An arginine on an exposed strand sat at the heart of this site, with hydrophobic side chains and acids for neighbours. It belonged to our target, the cystatin domain of rat histidine-rich glycoprotein, and the binder was an antibody Fv.

The target sequence: NTKDSPVLVDSFEDSEPYRKLARKALDKYKAENGDFASFRVERAERVIRMRGGERTSYFIEFSVRNCSTQHFPRHPPVFGLCRVVLTYSTEASDLETPEYTDLICE

The starting antibody: VH: EVQLVQSGAEVKKPGASVKVSCKASGYGFGLYEYHWVRQAPGQGLEWIGGIIPARDITVYRRKFQGRVTMTADTSTSTVYMELSSLRSEDTAVYYCARMSLREGLGVWGQGTLVTVSS VL: DVQVTQSPSSLSASVGDRVTITCRSSQSLTNSNGISFLSWYLHKPGKAPQLLIYEGNNRASGVPDRFSGSGSGTDFTLTISSLQPEDFATYYCMQDLIGKITFGQGTKVEIK

Predicted complex (target, then binder):
């Protein structure tokens, strides 16, 4: 069980730094599994930061665009949605190296 | 298909604690959000808090901070809510629910009646 | 904290009637990408709540098309186009904008 001080929750809008983090997570997943090889991050649809205890977590829900063999831009792109949870120690100085990266996609 | 099955009804005295379980079927258990919501007689739905089991990430409604603990057991795909220092006002049906990535609370447990009486 | 308030608290209507329920939030629930973090639930005594509408206007799977949602920003509406006997229930809006959930106080719909 976690030792609970109150958790501070903040939200952030779609921006390049969060899309970059989502891309790294998706690329790692692709390298490990082969799934979603043709998918690319489109937007960070919800970004939530939870700070408390000895950890900080970022929840990034992001849309993905299917860029597979579709050479006909007139076809609507197929979108999926993923969420990555990035976990950091409380005193991390940057977001480049999370302690944990947990991705799910639907 | 995901189903959430909760533990059975409880009768407790004021000052005691109750621990309600919610077992999830399906895969991906630890990476989803599970939330606890209650309804006291004659009252509306009230959010208590939520948990993401994989890293024990919890957030509680301020009203319950200090009295509620949410935990999970990944080996049994079960989340728990423990509420302490029970009062008669805590008499309610307690639901667990799973948040989908895009949709709201799409999957709900059947509910667990907790009765606090002297 | 984000608060949501429903109106009316209760109503009585006949089978076949059009019913509207409103939900107003203390701050915008719609982000810059146009996603609204507002959902609607139906709750009957003795049963678990049931998701009806998510993201403001999308019907959940298996929900009859007489249920529709509309609105954005701070003002949202649930509409039942032709009330059926099984629609007697209490309806709740719910926001989940920032990881903490708030339900409206509920609207009890009674069939005459």
């Amino acid at each position: 069980n976690t030792k609970d001080s109150p958790v501070l929750v903040d939200s952030f809008e779609d921006s390049e730094p969060y899309r970059k983090l989502a891309r790294k997570a998706l690329d790692k997943y692709k390298a490990e599994n082969g799934d979603f090889a043709s998918f690319r991050v489109e937007r960070a649809e919800r970004v939530i930061r939870m700070r408390g205890g000895e950890r900080t977590s970022y929840f990034i829900e992001f849309s993905v665009r299917n860029c597979s063999t579709q050479h006909f831009p007139r076809h609507p792109p197929v979108f999926g949605l993923c969420r990555v949870v990035l976990t950091y120690s409380t005193e991390a100085s940057d977001l480049e190296t999370p302690e944990y990266t947990d991705l799910i996609c639907e | 298909e995901v189903q959430l099955v909760q533990s059975g009804a409880e009768v407790k005295k004021p000052g005691a604690s109750v621990k309600v379980s919610c077992k999830a079927s399906g895969y991906g258990f630890g990476l989803y959000e599970y939330h606890w919501v209650r309804q006291a007689p004659g009252q509306g739905l009230e959010w208590i808090g939520g948990i993401i089991p994989a890293r024990d990430i919890t957030v509680y409604r301020r009203k319950f901070q200090g009295r509620v603990t949410m935990t999970a057991d990944t080996s049994t795909s079960t989340v728990y809510m423990e509420l302490s220092s029970l009062r008669s006002e805590d008499t309610a049906v307690y639901y667990c629910a799973r948040m989908s990535l895009r949709e709201g609370l799409g999957v709900w447990g059947q509910g667990t009646l907790v009765t606090v009486s002297s | 904290d984000v608060q949501v308030t429903q109106s009316p608290s209760s109503l009585s209507a006949s089978v076949g009637d059009r019913v509207t329920i409103t939900c107003r939030s203390s701050q915008s629930l719609t982000n810059s990408n146009g996603i609204s973090f507002l959902s609607w639930y139906l709750h009957k005594p003795g049963k678990a709540p049931q998701l009806l509408i998510y993201e403001g206007n999308n019907r959940a799977s298996g929900v009859p098309d007489r249920f529709s949602g509309s609105g954005s920003g701070t003002d949202f509406t649930l509409t039942i186009s032709s009330l059926q006997p099984e629609d007697f229930a209490t309806y709740y809006c719910m926001q989940d904008l920032i990881g903490k959930i708030t339900f409206g106080q509920g609207t009890k719909v009674e069939i005459k």

All structures and binding outcomes here came from computer prediction, and none was measured. I'll mark heavy-chain residues H: and light-chain residues L:, leaving target residues bare. Numbering runs sequentially along each chain.

Our arginine, R83, began in a salt bridge with H:E33, while another, R46, paired with L:D96. The starting antibody served as the current lead until a design displaced it.

## Design 1: CDR-L3

We began with I to Y at position L:98, and predicted affinity decreased. The isoleucine had only grazed V9, S11 and I48, whereas the tyrosine rested against S11. Perhaps the ring was too bulky, though the contacts showed no clear penalty. The isoleucine stayed.

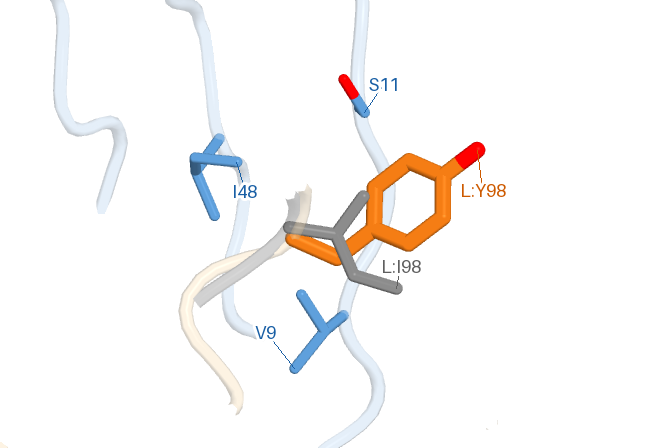
I to Y at position L:98, with the old side chain gray, the new one orange, and target V9, S11 and I48 blue. Only one of the repeated predictions is pictured each time, with dashes for its possible hydrogen bonds; the text follows the consensus of the predictions, so the two can differ.

## Design 2: CDR-L1

With I to H at position L:35, what we got was essentially no shift in predicted binding. Histidine turned a faint contact with E45 into a hydrogen bond, but bonds from H:Y32 to E106 and from the L:S32 backbone to E13 disappeared, possibly offsetting it. The swap was not kept.

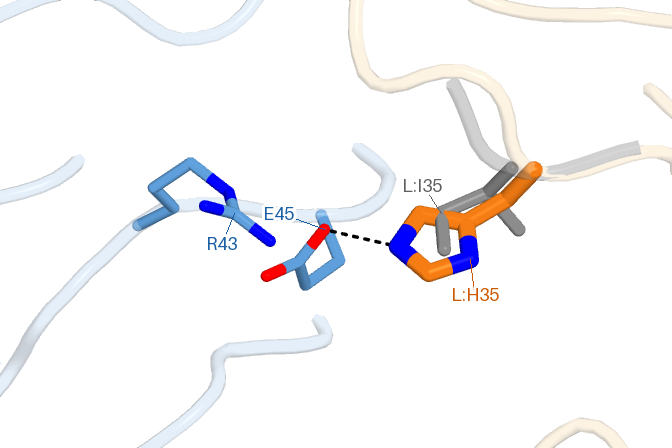
I to H at position L:35, beside target R43 and E45.

## Design 3: CDR-L1

When introduced into this binder, F to Y at position L:37 had little effect on modelled binding. Both rings lay against R46. The added hydroxyl bonded to the E45 backbone, but such a bond may merely replace one to water. The current lead stood.

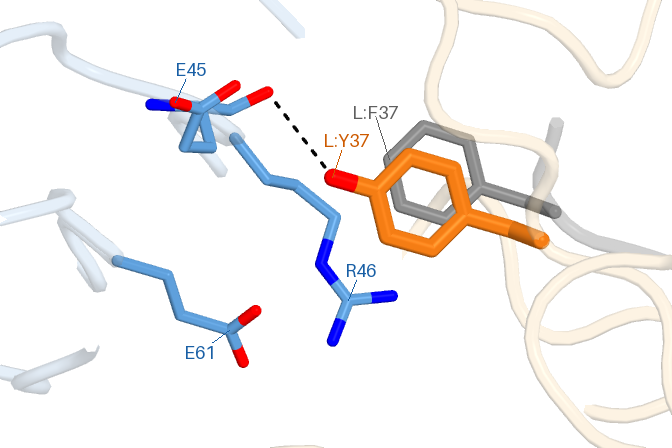
F to Y at position L:37, with target E45, R46 and E61.

## Design 4: CDR-L3

Taken alone, I to L at position L:98 was predicted to bind about as tightly as the current lead. Both isomers skimmed V9, S11 and I48, and leucine also brushed M50. Nearby, R46 traded its salt bridge with L:D96 for a hydrogen bond to the L:L97 backbone. Nothing was carried forward.

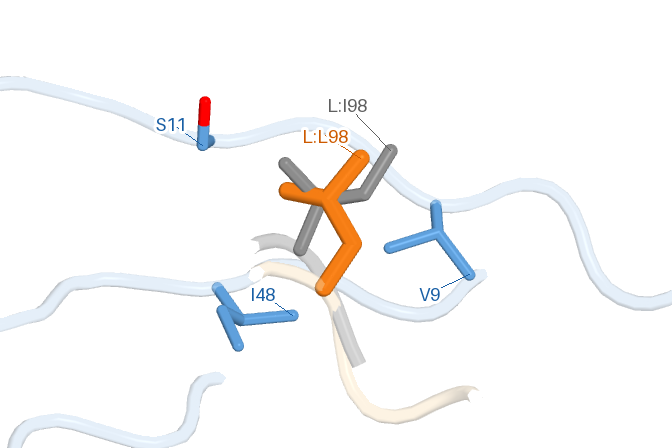
I to L at position L:98, near target V9, S11 and I48.

## Design 5: CDR-L1

N to G at position L:33 gave a predicted affinity gain. The asparagine had leaned on R43 and hydrogen-bonded to E45, while glycine hardly reached R43. Its neighbours took over, with new hydrogen bonds from L:N31 to the E45 side chain and from L:S32 to R43. Glycine's flexible backbone may have let the loop settle more comfortably. This became the current lead.

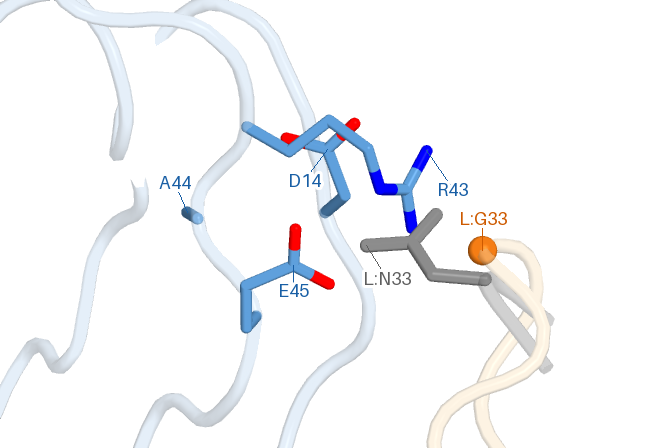
N to G at position L:33, with target D14, R43, A44 and E45.

## Design 6: CDR-H2 and CDR-L3

This design combined R to P at position H:55, I to L at position H:57 and I to S at position L:98. Against this target, it was computed to be about as good a binder as the current lead.

Proline gave up the arginine's salt bridge to D102 and contact with Y100, settling against V85 and T101. Position H:57 shifted from F59 to M50 and S57, and serine loosened the contact with S11. Gains and losses may have cancelled, and the combination was set aside.

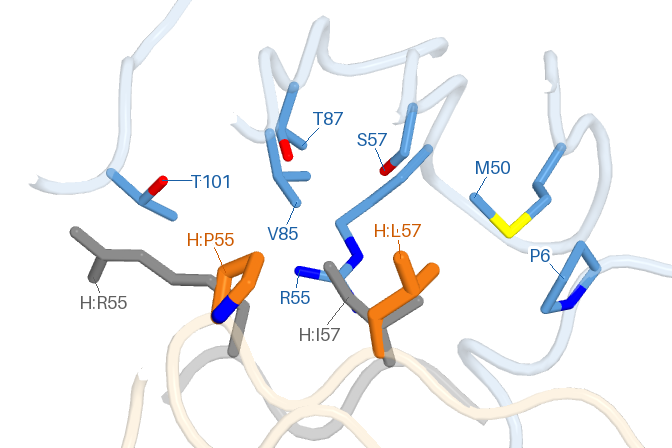
R to P at position H:55 and I to L at position H:57, with target M50, S57, V85 and T101.

## Design 7: CDR-H2

With only I to L at position H:57, predicted affinity increased slightly. Leucine again left F59 for M50 and S57, while H:E33 picked up F59 and a salt bridge to R46. Moving the side chain's branch point may have improved the local fit. The swap joined the current lead.

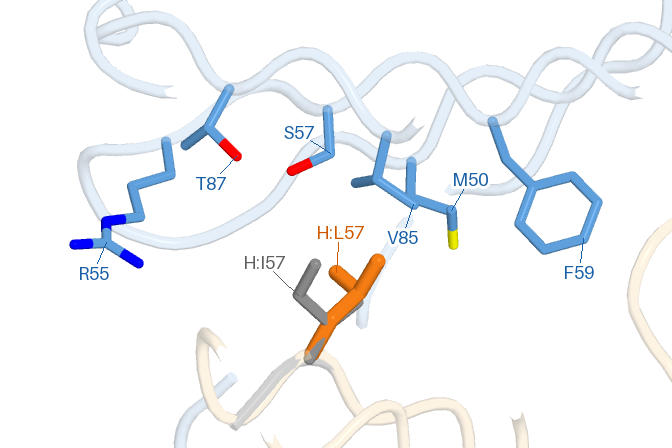
I to L at position H:57, beside target M50, S57 and F59.

## Design 8: CDR-H1

From L to I at position H:31, what we got was a decline in predicted binding. Both residues touched I104 and bonded to R83 through the backbone, but isoleucine lost contact with D102. Next door, H:Y32 lost its bond to E106 and H:E33 its bridge to R46, so branching close to the backbone may have disturbed the loop. The leucine stayed.

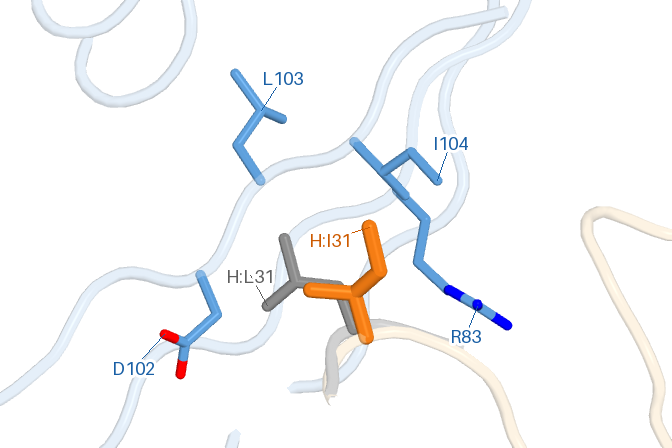
L to I at position H:31, with target R83, D102 and I104.

## Design 9: CDR-H1

Placed in the current lead, E to F at position H:33 impaired modelled binding. The glutamate had touched F59 and paired with R46, despite sitting near the like-charged E61. Phenylalanine lay against M50 and F59 but offered no charge, and the H:L31 backbone let go of R83. Extra hydrophobic contact apparently could not compensate, and the swap was dropped.

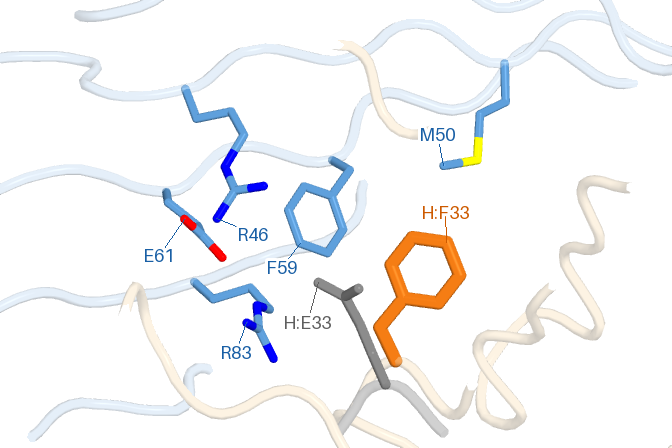
E to F at position H:33, among target R46, M50, F59, E61 and R83.

## Design 10: CDR-H2, CDR-H3 and CDR-L3

Taken together, R to A at position H:55, L to I at position H:101 and G to L at position L:99 were expected to bind less tightly than the current lead.

Alanine touched V85 but surrendered Y100 and the D102 salt bridge. Isoleucine kept the leucine's patch around L81, R83 and I104, adding C105 and a backbone bond to E106. Where glycine had scarcely met I48, L:L99 pressed on I48, M50 and F59. Elsewhere, the bridge from H:E33 to R46 vanished. No single swap could be blamed, and none was kept.

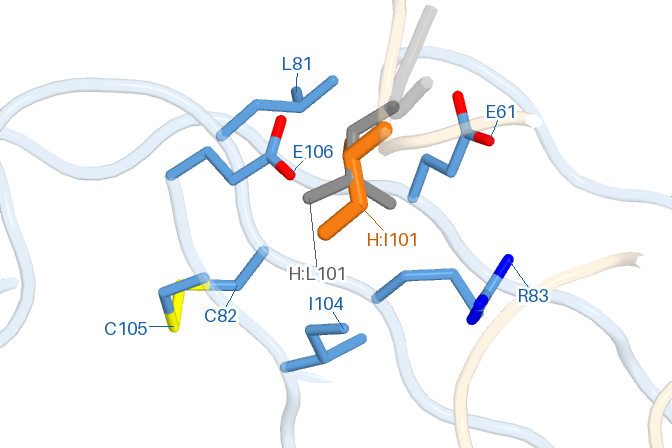
L to I at position H:101, with target L81, R83, I104 and E106.

## Design 11: CDR-H1

E to Q at position H:33 gave a predicted affinity loss. Glutamine kept roughly the same shape and the F59 contact, while removing both the R46 salt bridge and the repulsion from E61. Alongside the phenylalanine result, this suggested that a negative charge near the target's arginines was worth its cost. The glutamate stayed.

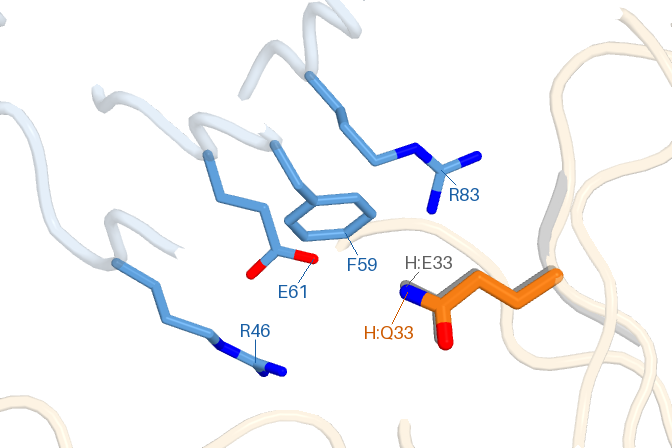
E to Q at position H:33, among target R46, F59, E61 and R83.

## Design 12: CDR-H2 and CDR-L3

Here we had I to Y at position H:52, D to G at position H:56 and I to T at position L:98. For this target, the design was predicted to be a better binder than the current lead.

H:I52 had touched only F59; tyrosine kept that, reached V85 and D102, and hydrogen-bonded to D102. Position H:56 made no stable contact before or after, and L:98 remained peripheral. H:E33 lost both its R46 bridge and its closeness to E61. The tyrosine offered a plausible explanation, but it was not introduced alone. All three swaps entered the current lead.

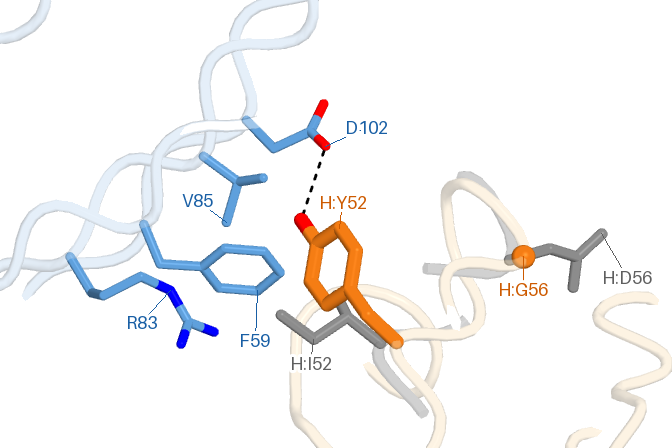
I to Y at position H:52 and D to G at position H:56, with target F59, R83, V85 and D102.

## Design 13: CDR-H2, CDR-H3 and CDR-L3

With R to H at position H:55, R to Y at position H:102 and D to W at position L:96, predicted affinity roughly matched the current lead.

Histidine replaced the D102 salt bridge with hydrogen bonds to T87 and D102. Tyrosine stayed against L81 and added bonds to the backbones of L81 and E106. Tryptophan lay against R46 where aspartate had paired with its charge. Meanwhile, H:Y52 turned from D102 to R83, which lost its bridge to H:E33. These trades seemed to balance, and the current lead stood.

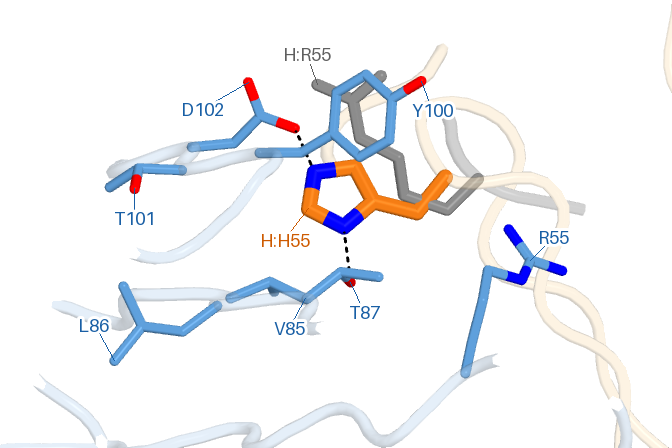
R to H at position H:55, near target V85, T87, Y100 and D102.

## Design 14: CDR-H2

From Y to R at position H:52, what we got was a large decline in predicted binding. The tyrosine had spanned F59, V85 and D102. With arginine, the antibody could not be placed reliably, leaving no trustworthy contacts to interpret. Losing the ring and bringing positive charge near R83 might both have hurt. The tyrosine stayed.

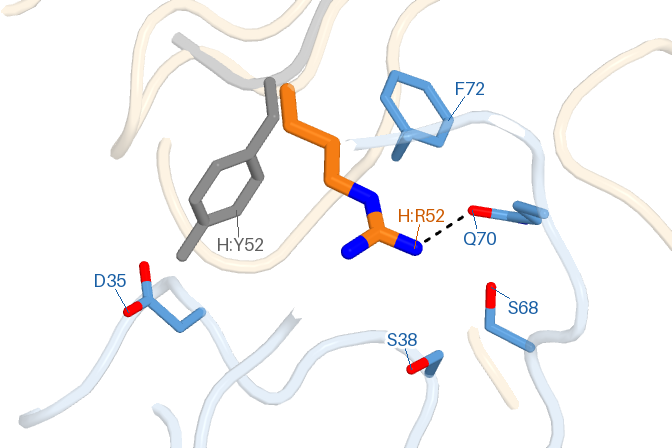
Y to R at position H:52, with the old binder laid onto the new pose near target D35, S38, S68, Q70 and F72.

## Design 15: CDR-H1

When introduced into this binder, Y to D at position H:32 left computed binding about the same. Tyrosine had rested on I104 and bonded to E106, whereas aspartate made no lasting contact. Either those contacts mattered little, or new ones elsewhere, including those to D4, made up for them. The swap was not kept.

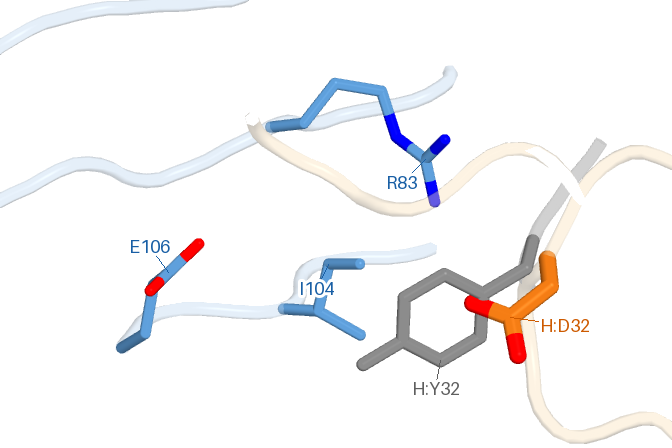
Y to D at position H:32, with target R83, I104 and E106.

## What this target wanted

The best overall was design 12, predicted to bind far better than the start. It carried H:Y52, H:G56, H:L57, L:G33 and L:T98.

Its sequence: VH: EVQLVQSGAEVKKPGASVKVSCKASGYGFGLYEYHWVRQAPGQGLEWIGGIYPARGLTVYRRKFQGRVTMTADTSTSTVYMELSSLRSEDTAVYYCARMSLREGLGVWGQGTLVTVSS VL: DVQVTQSPSSLSASVGDRVTITCRSSQSLTNSGGISFLSWYLHKPGKAPQLLIYEGNNRASGVPDRFSGSGSGTDFTLTISSLQPEDFATYYCMQDLTGKITFGQGTKVEIK

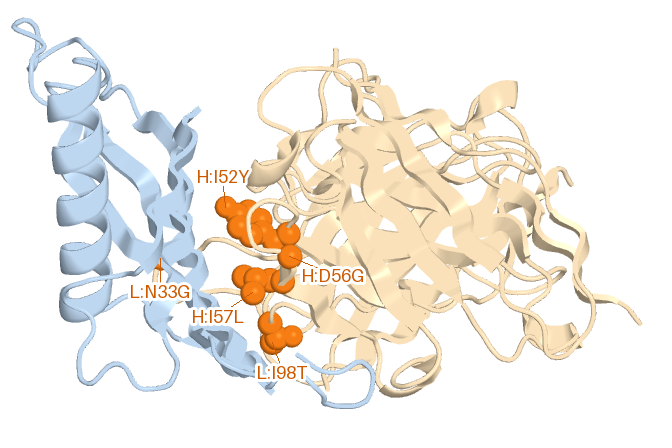
The whole final complex, with the target pale blue, the binder pale orange, and side chains that differ from the start as orange spheres.

The predictions favored hydrophobic contact across the target's strands, supported by complementary charges. That meant leucine at H:31 against D102 and I104, an acid at H:33 that ended up paired with R83, and, by a small margin, leucine at H:57. Tyrosine at H:52 covered F59, V85 and D102, though it shared its credit with two other swaps. H:L101 filled the patch around L81 and I104. H:R55 and L:D96 bridged to D102 and R46, but both appeared replaceable in combination with other changes.

In the light chain, the predictions favored glycine at L:33, with polar L:N31 and L:S32 bonding to E45, R43 and E13. They argued against tyrosine at L:98, isoleucine at H:31, neutral replacements at H:33 and, most strongly, arginine at H:52.